# Designing a minibinder against a YCII-related domain

The target was a YCII-related domain-containing protein, possibly one domain of a longer chain. Its site comprised a helical stretch with neighbouring strands and loops. All structures here were computed, and each effect on binding was judged from the predicted interface rather than measured.

Target sequence: MNQYLITAYDFTDEHALERRMAIRPHHLDGASALKANGNFILGGAMLNDEGKMIGSTMVLQFETEEELEAWKQGEPYITQKVWETVDVKPFKVATVS

Starting binder, 93 residues: SELTGEEFISLQEELFGPVYEELVEAMKEAGDDEEEFVEQYRSKFSRLAEFAELYFDTGEADQEDLFDAYYELMDLIKEAVEENGLDKSPLFI

Folding the sequences together gives this model.
């Protein structure tokens, strides 16, 4: 599978964090479906100095770019304006012995 | 957001309820005292529901109050997941 590093930062308006909290159940349903299909490698929230979520980092894998694009089109954090910026880079998970 | 406190809490119950039930079952199978965890979960979820009402419905709480309650519940669940060996990594994205 092709591996991708996703780095996304949230919107910063006064309602941005409430959107994240409201949409998070749907985002996590999507992450669980990715895991069941073998597409999810890791993920986590990026935190500010106060320990609050300001964005997300994910490492995903797909057989095709079409599958990656389908994920982007259906990702609730993208479609419901939780993530303001989304950067996707080709990636390779390292093996550490 | 146009959410009510009840709508917000329904979404959080959908998210946390299944993992809470799985944790309680895992603790019972291990012979652990699940009653303390059940009491802590109920207390923290009730606090979250209180602040959701105060934030979304009445405006008497600010976003910080809601966040603090949300993160307290998340921390309880995260610790319990780790202690019981469950793989709920997506839950913390």
């Amino acid at each position: 599978m092709n591996q991708y590093l996703i780095t996304a930062y949230d919107f910063t308006d006064e309602h941005a964090l409430e959107r994240r909290m409201a949409i998070r159940p749907h985002h996590l349903d999507g992450a669980s479906a990715l895991k069941a299909n073998g597409n999810f490698i890791l993920g986590g929230a990026m935190l500010n100095d106060e320990g609050k979520m300001i964005g997300s980092t994910m490492v995903l894998q797909f057989e095709t770019e079409e599958e990656l694009e389908a994920w982007k089109q259906g990702e609730p954090y993208i479609t419901q304006k939780v993530w303001e910026t989304v950067d996707v880079k080709p990636f390779k998970v390292a093996t550490v012995s | 957001s146009e959410l009510t406190g009840e709508e917000f809490i329904s979404l959080q119950e959908e998210l946390f309820g299944p993992v809470y039930e799985e944790l309680v079952e895992a603790m019972k199978e291990a012979g652990d005292d699940e009653e303390e965890f059940v009491e802590q979960y109920r207390s923290k979820f009730s606090r979250l529901a209180e602040f959701a009402e105060l934030y979304f419905d009445t405006g008497e709480a600010d976003q910080e109050d809601l966040f603090d309650a949300y993160y307290e519940l998340m921390d309880l669940i995260k610790e319990a997941v780790e202690e019981n060996g469950l793989d709920k990594s997506p839950l913390f994205i």

Each variant was built on, and compared with, the best design so far, called the incumbent. Substitutions always refer to the binder, and their contact partners to the target.

## The third helix and its surroundings

Met74Asp replaced a third-helix methionine that lay against the target's Arg24 and Met53. The variant was predicted to bind far more strongly than the starting design and became the incumbent. Asp74 formed a salt bridge with Arg24, suggesting that this spot rewarded a complementary charge more than hydrophobic contact.

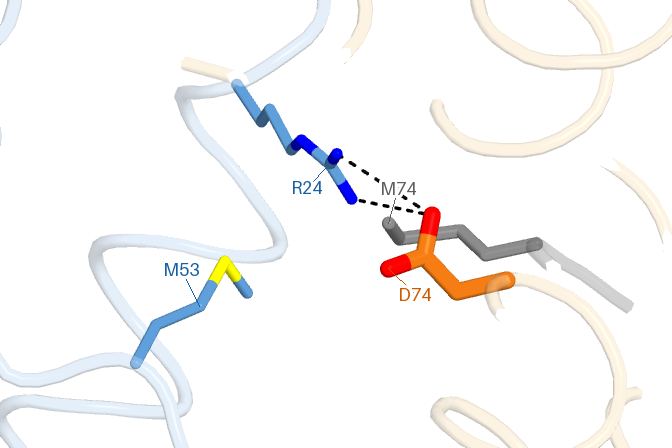
Met74Asp beside target Arg24 and Met53, with the old side chain gray, the new one orange and target residues blue. Throughout, dashed lines are the polar contacts of just the one model drawn; the discussion ignores those that don't recur across predictions.

Phe67Trp enlarged a ring that touched the target's Leu17, Glu18 and Met21. In a word, the prediction was worse. Tryptophan reached Lys52 and Met53 but left Glu18, and binder Tyr71 lost Met21. The extra bulk may have disturbed its neighbours.

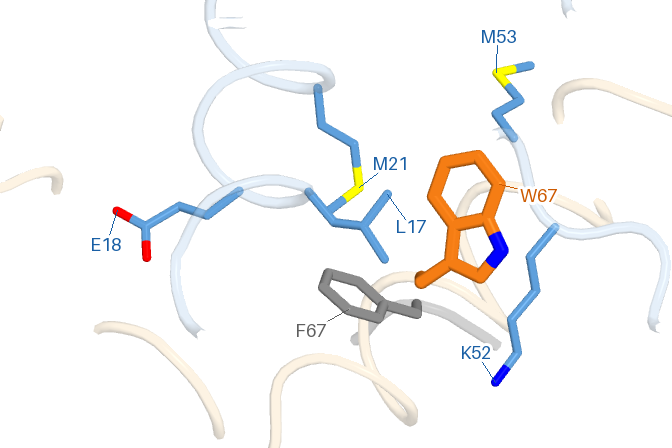
Phe67Trp with target Leu17, Glu18, Met21, Lys52 and Met53.

Asp74His changed the salt-bridge partner of the target's Arg24. Modelled in complex, this variant appeared a far weaker binder. Histidine rested against Met53 without the bridge, supporting the case for a negative charge here.

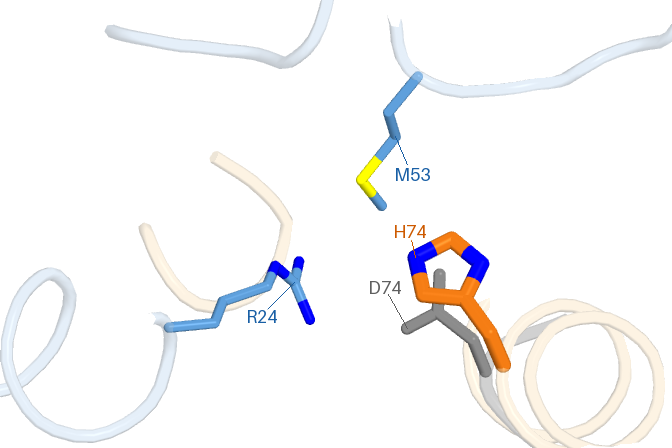
Asp74His with target Arg24 and Met53.

Phe16Asn/Asp68His replaced a first-helix ring that grazed the target's Arg24 and a third-helix aspartate paired with Lys52. Incorporating both was predicted to reduce affinity greatly. Neither new residue kept a lasting target contact. The lost salt bridge could have been responsible, as could poorer packing within the binder without Phe16.

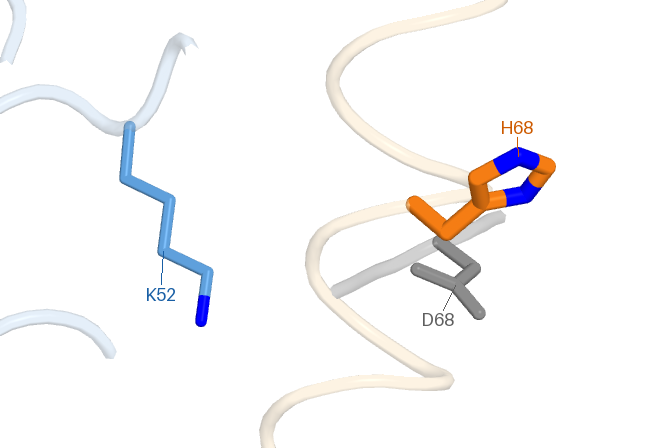
Asp68His with target Lys52.

Gln63His altered a residue that hydrogen-bonded to the target's Glu18 and the backbone of its Glu14. The variant was a weaker predicted binder than the incumbent. Histidine made neither bond and only brushed Glu14, perhaps because its rigid ring could not mimic glutamine's flexible amide.

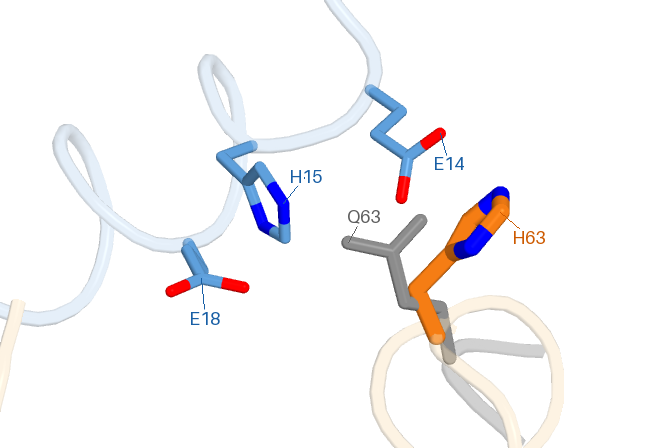
Gln63His with target Glu14, His15 and Glu18.

Leu11Glu/Tyr71Glu put acids at two sites. Leu11, in the first helix, had touched the target's Ala22 and Pro25, while Tyr71 had covered Leu17, Met21, Lys52 and Met53 and hydrogen-bonded to the Met53 backbone. The computed verdict was much worse. Glu11 gained a hydrogen bond to His26, but Glu71 disengaged. Losing the tyrosine's broad contact was the likelier cause, though it was not isolated.

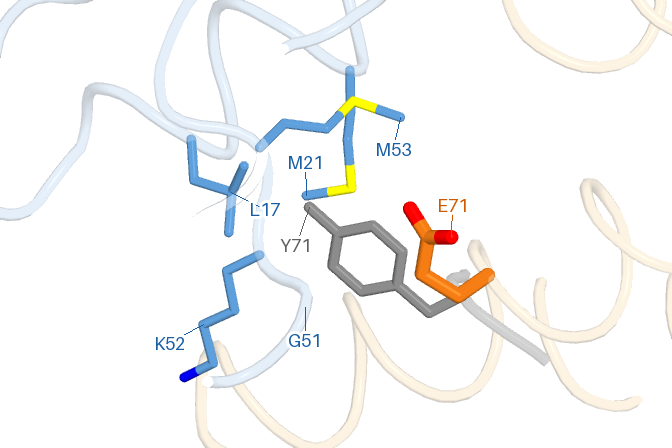
Tyr71Glu with target Leu17, Met21, Gly51, Lys52 and Met53.

## The first two helices and the C-terminal loop

Leu15Ile reshaped a first-helix side chain nestled against the target's Arg24, Pro25 and Leu28. In the modelled complex it seemed a far weaker binder. Isoleucine touched the same residues, so the contacts did not explain the drop. Branching next to the backbone may have suited this helical position poorly.

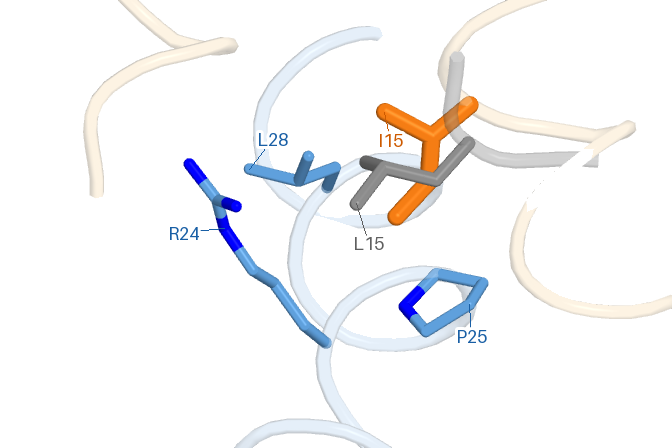
Leu15Ile with target Arg24, Pro25 and Leu28.

Tyr55Ile/Ile93Val replaced a second-helix tyrosine that lay against and hydrogen-bonded to the target's Glu18, along with the terminal residue, which touched His27, Phe40 and Met58. The pair was expected to cut affinity sharply. Ile55 lost the hydrogen bond and scarcely reached Glu18, while Val93 traded Met58 for Gly43 and Gly44. Either shortening could have mattered.

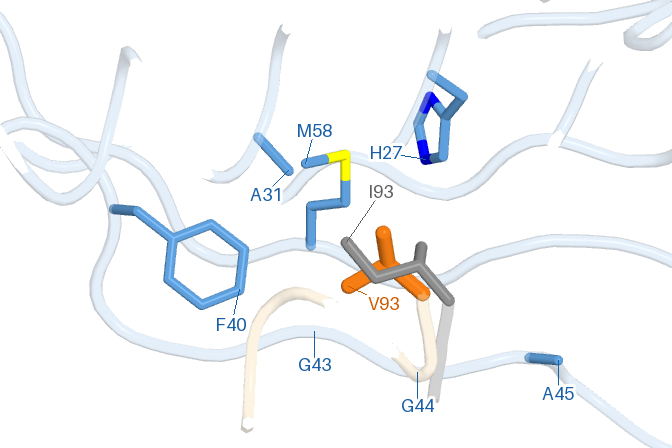
Ile93Val with target His27, Ala31, Phe40, Gly43, Gly44, Ala45 and Met58.

Tyr71Val/Ile93Gln changed both the tyrosine spanning the target's Leu17, Met21, Lys52 and Met53 and the isoleucine beside His27, Phe40 and Met58. This variant was predicted to bind much more weakly than the incumbent. Val71 held no stable contact, and Gln93 shifted to glancing encounters with Arg20, Arg24, Ala45, Met53 and Tyr77. Two hydrophobic anchors had apparently gone at once.

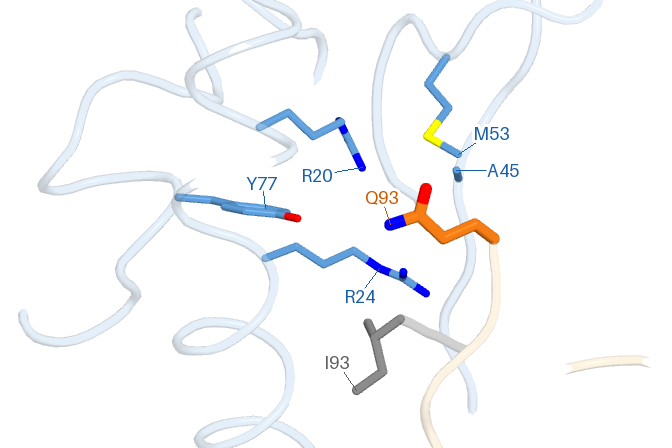
Ile93Gln with target Arg20, Arg24, Ala45, Met53 and Tyr77, the old binder laid onto the new pose.

Ser89Asp added charge to a loop residue that skimmed the target's Lys35, Phe40 and Gly43. In a word, the prediction was neutral, and the incumbent stayed. Asp89 formed a salt bridge with Lys35, but binder Pro90 lost Phe40, possibly cancelling any gain.

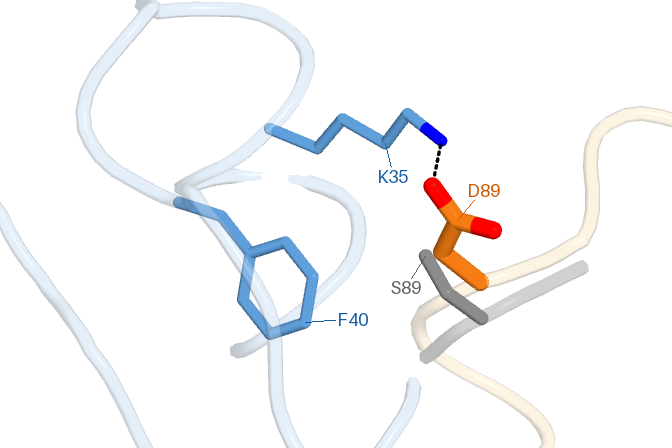
Ser89Asp with target Lys35 and Phe40.

## Around the target's Glu18 and Met21

Glu14Asp/Phe67Leu shortened the binder's Glu14, which touched the target's Pro25 near the like-charged Asp29, and the ring lying on Leu17, Glu18 and Met21. As modelled, the variant seemed no different as a binder and was not kept. Asp14 withdrew from the target, while Leu67 retained Leu17 and Met21. An aromatic ring thus appeared dispensable at 67, although relieved repulsion at 14 could have masked a cost.

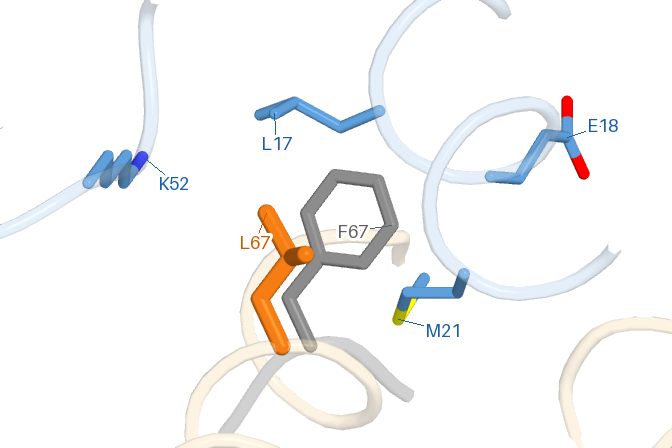
Phe67Leu with target Leu17, Glu18, Met21 and Lys52.

Tyr55Val/Asp74Ser removed the tyrosine bonded to the target's Glu18 and the aspartate paired with Arg24. Together they were predicted to lower affinity greatly. The complex could not be placed reliably, so new contacts could not be read. Giving up both polar interactions was a plausible cause.

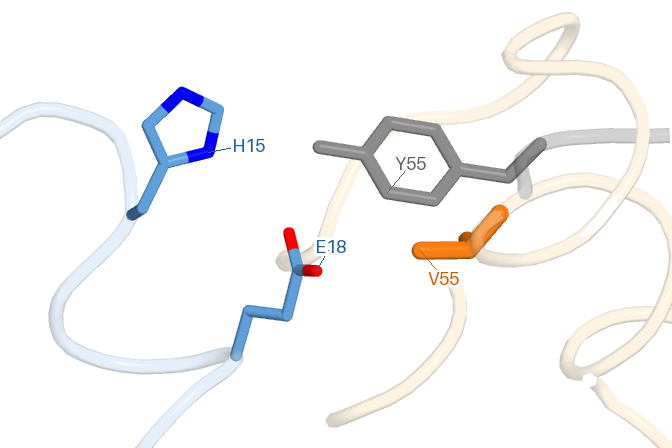
Tyr55Val with target His15 and Glu18.

Ser1Phe/Tyr71Phe changed the unengaged N-terminal residue and removed the hydroxyl from the tyrosine bonded to the target's Met53 backbone. The variant was a weaker predicted binder than the incumbent. Phe1 found Arg19 and Ala22, but Phe71 kept only Met21. The hydroxyl probably helped hold the ring across the wider patch, though the two effects were not separated.

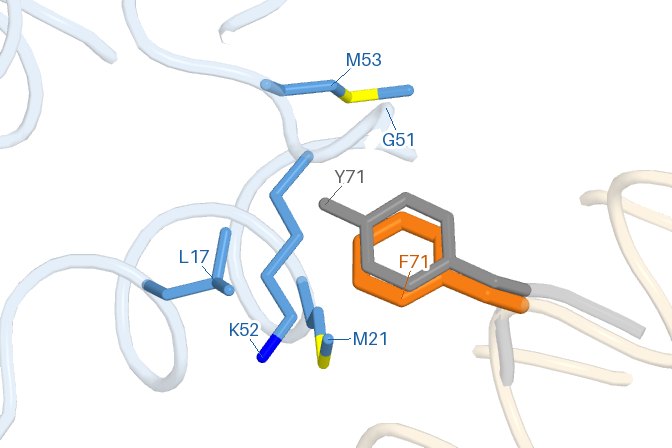
Tyr71Phe with target Leu17, Met21, Gly51, Lys52 and Met53.

Gln63Asn/Phe67Ile shortened the amide linking the target's Glu14 and Glu18 and replaced the ring over Leu17, Glu18 and Met21. The prediction, in a word, was worse. Asn63 kept only the Glu14 backbone bond, Ile67 touched only Leu17, and binder Tyr71 also lost Met21. Both replacements may have lacked the necessary reach.

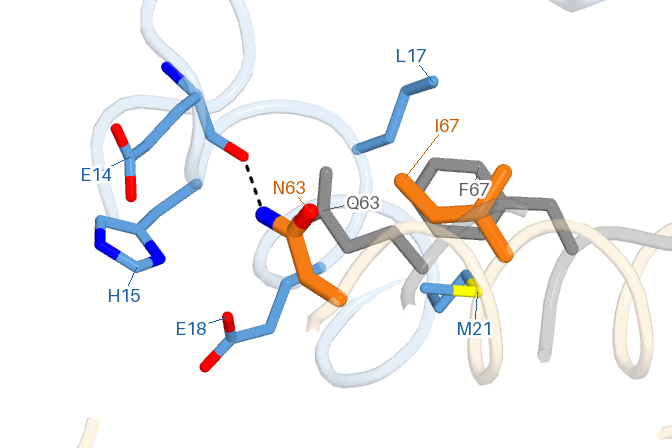
Gln63Asn/Phe67Ile with target Glu14, His15, Leu17, Glu18 and Met21.

## Around the target's Pro25, Leu28 and Lys35

Leu11Lys/Pro90Val replaced the leucine against the target's Ala22 and Pro25 and the loop proline against Phe40. Modelled with the target, it appeared a stronger binder and became the incumbent, retaining Asp74. Lys11 kept Pro25 and hydrogen-bonded to His26, Val90 touched Ala31 as well as Phe40, and binder Ser89 gained a hydrogen bond to Lys35. Lysine's long stem and polar tip may have helped, as may a better-seated loop. Glu11 had also reached His26, so that bond alone did not guarantee improvement.

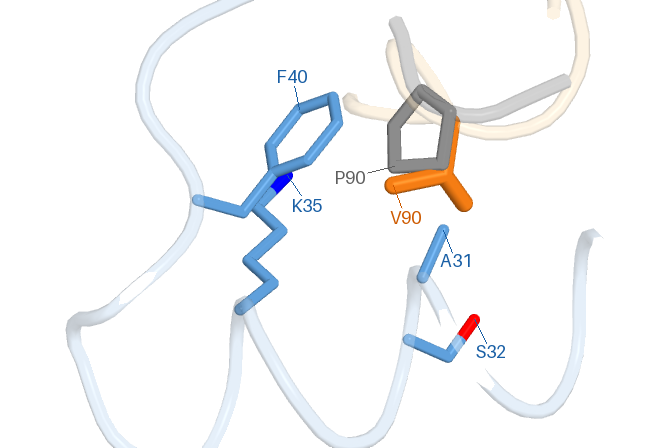
Pro90Val with target Ala31, Ser32, Lys35 and Phe40.

Leu15Phe/Gln40Glu changed the leucine on the target's Arg24, Pro25 and Leu28 and a second-helix glutamine with no persistent target contact. The pair was predicted to boost affinity and was carried forward. Phe15 kept the same partners, and Glu40 remained unengaged. Elsewhere, binder Val90 gained Leu28 and Lys35, while binder Leu91 lost its backbone bond to Arg24. A broad ring, unbranched next to the backbone, may have fitted better than leucine or isoleucine, but Glu40 could also have contributed.

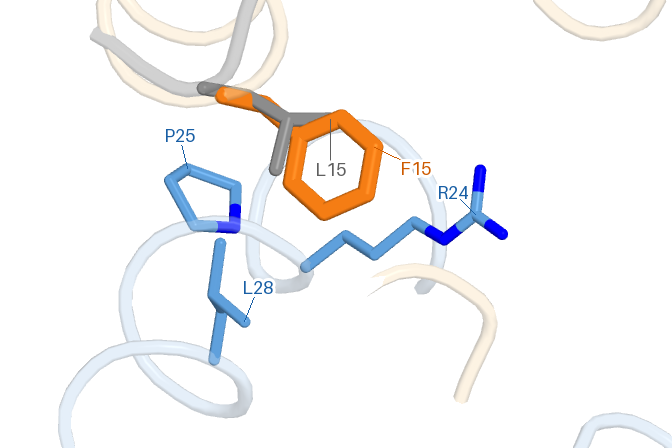
Leu15Phe with target Arg24, Pro25 and Leu28.

Ser89Arg replaced the serine now hydrogen-bonded to the target's Lys35. Predicted binding was about the same as the incumbent's, and the variant was not kept. Arg89 merely grazed Gly43, and binder Val90 lost Ala31 and Lys35. With neither charge making much difference, position 89 seemed tolerant.

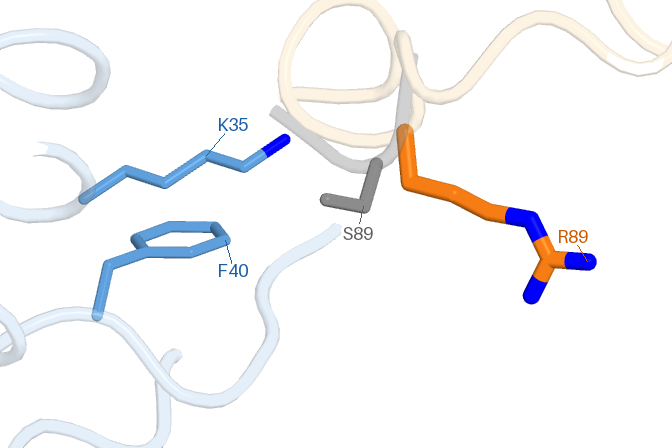
Ser89Arg with target Lys35 and Phe40.

## What the target wants

The best design carried Leu11Lys, Leu15Phe, Gln40Glu, Met74Asp and Pro90Val. It had a confidently modelled interface and was predicted to bind far better than the starting binder.

Final sequence: SELTGEEFISKQEEFFGPVYEELVEAMKEAGDDEEEFVEEYRSKFSRLAEFAELYFDTGEADQEDLFDAYYELDDLIKEAVEENGLDKSVLFI

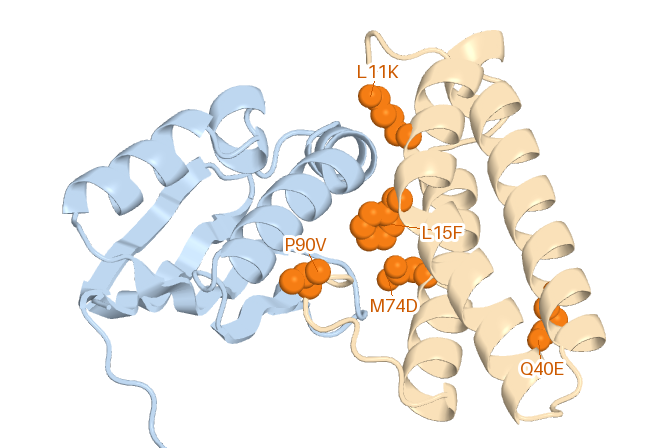
The final complex, with the target pale blue, the binder pale orange and side chains that differ from the start as orange spheres.

The predictions most clearly favored aspartate at binder position 74, facing the target's Arg24. Around the target's Met21, they favored Tyr71 with its bond to the Met53 backbone, and phenylalanine, or possibly leucine, at 67. Binder Gln63 and Tyr55 supplied hydrogen bonds to the target's Glu18, and binder Asp68 could pair with Lys52. Binder Phe8, Gln12, Phe56 and Tyr70 also contacted the target but were never varied.

Across the target's Pro25, Leu28 and Phe40, the predictions favored hydrophobic contact from Phe15, Val90 and Ile93, with Lys11 reaching His26. The evidence for these, as for Tyr55, Asp68 and Tyr71, came from paired substitutions.

They disfavored histidine at 63 or 74, tryptophan at 67 and isoleucine at 15, along with every variant that replaced Tyr55, Tyr71 or Ile93. Adding charge at 89 brought no predicted gain, even when it formed a salt bridge.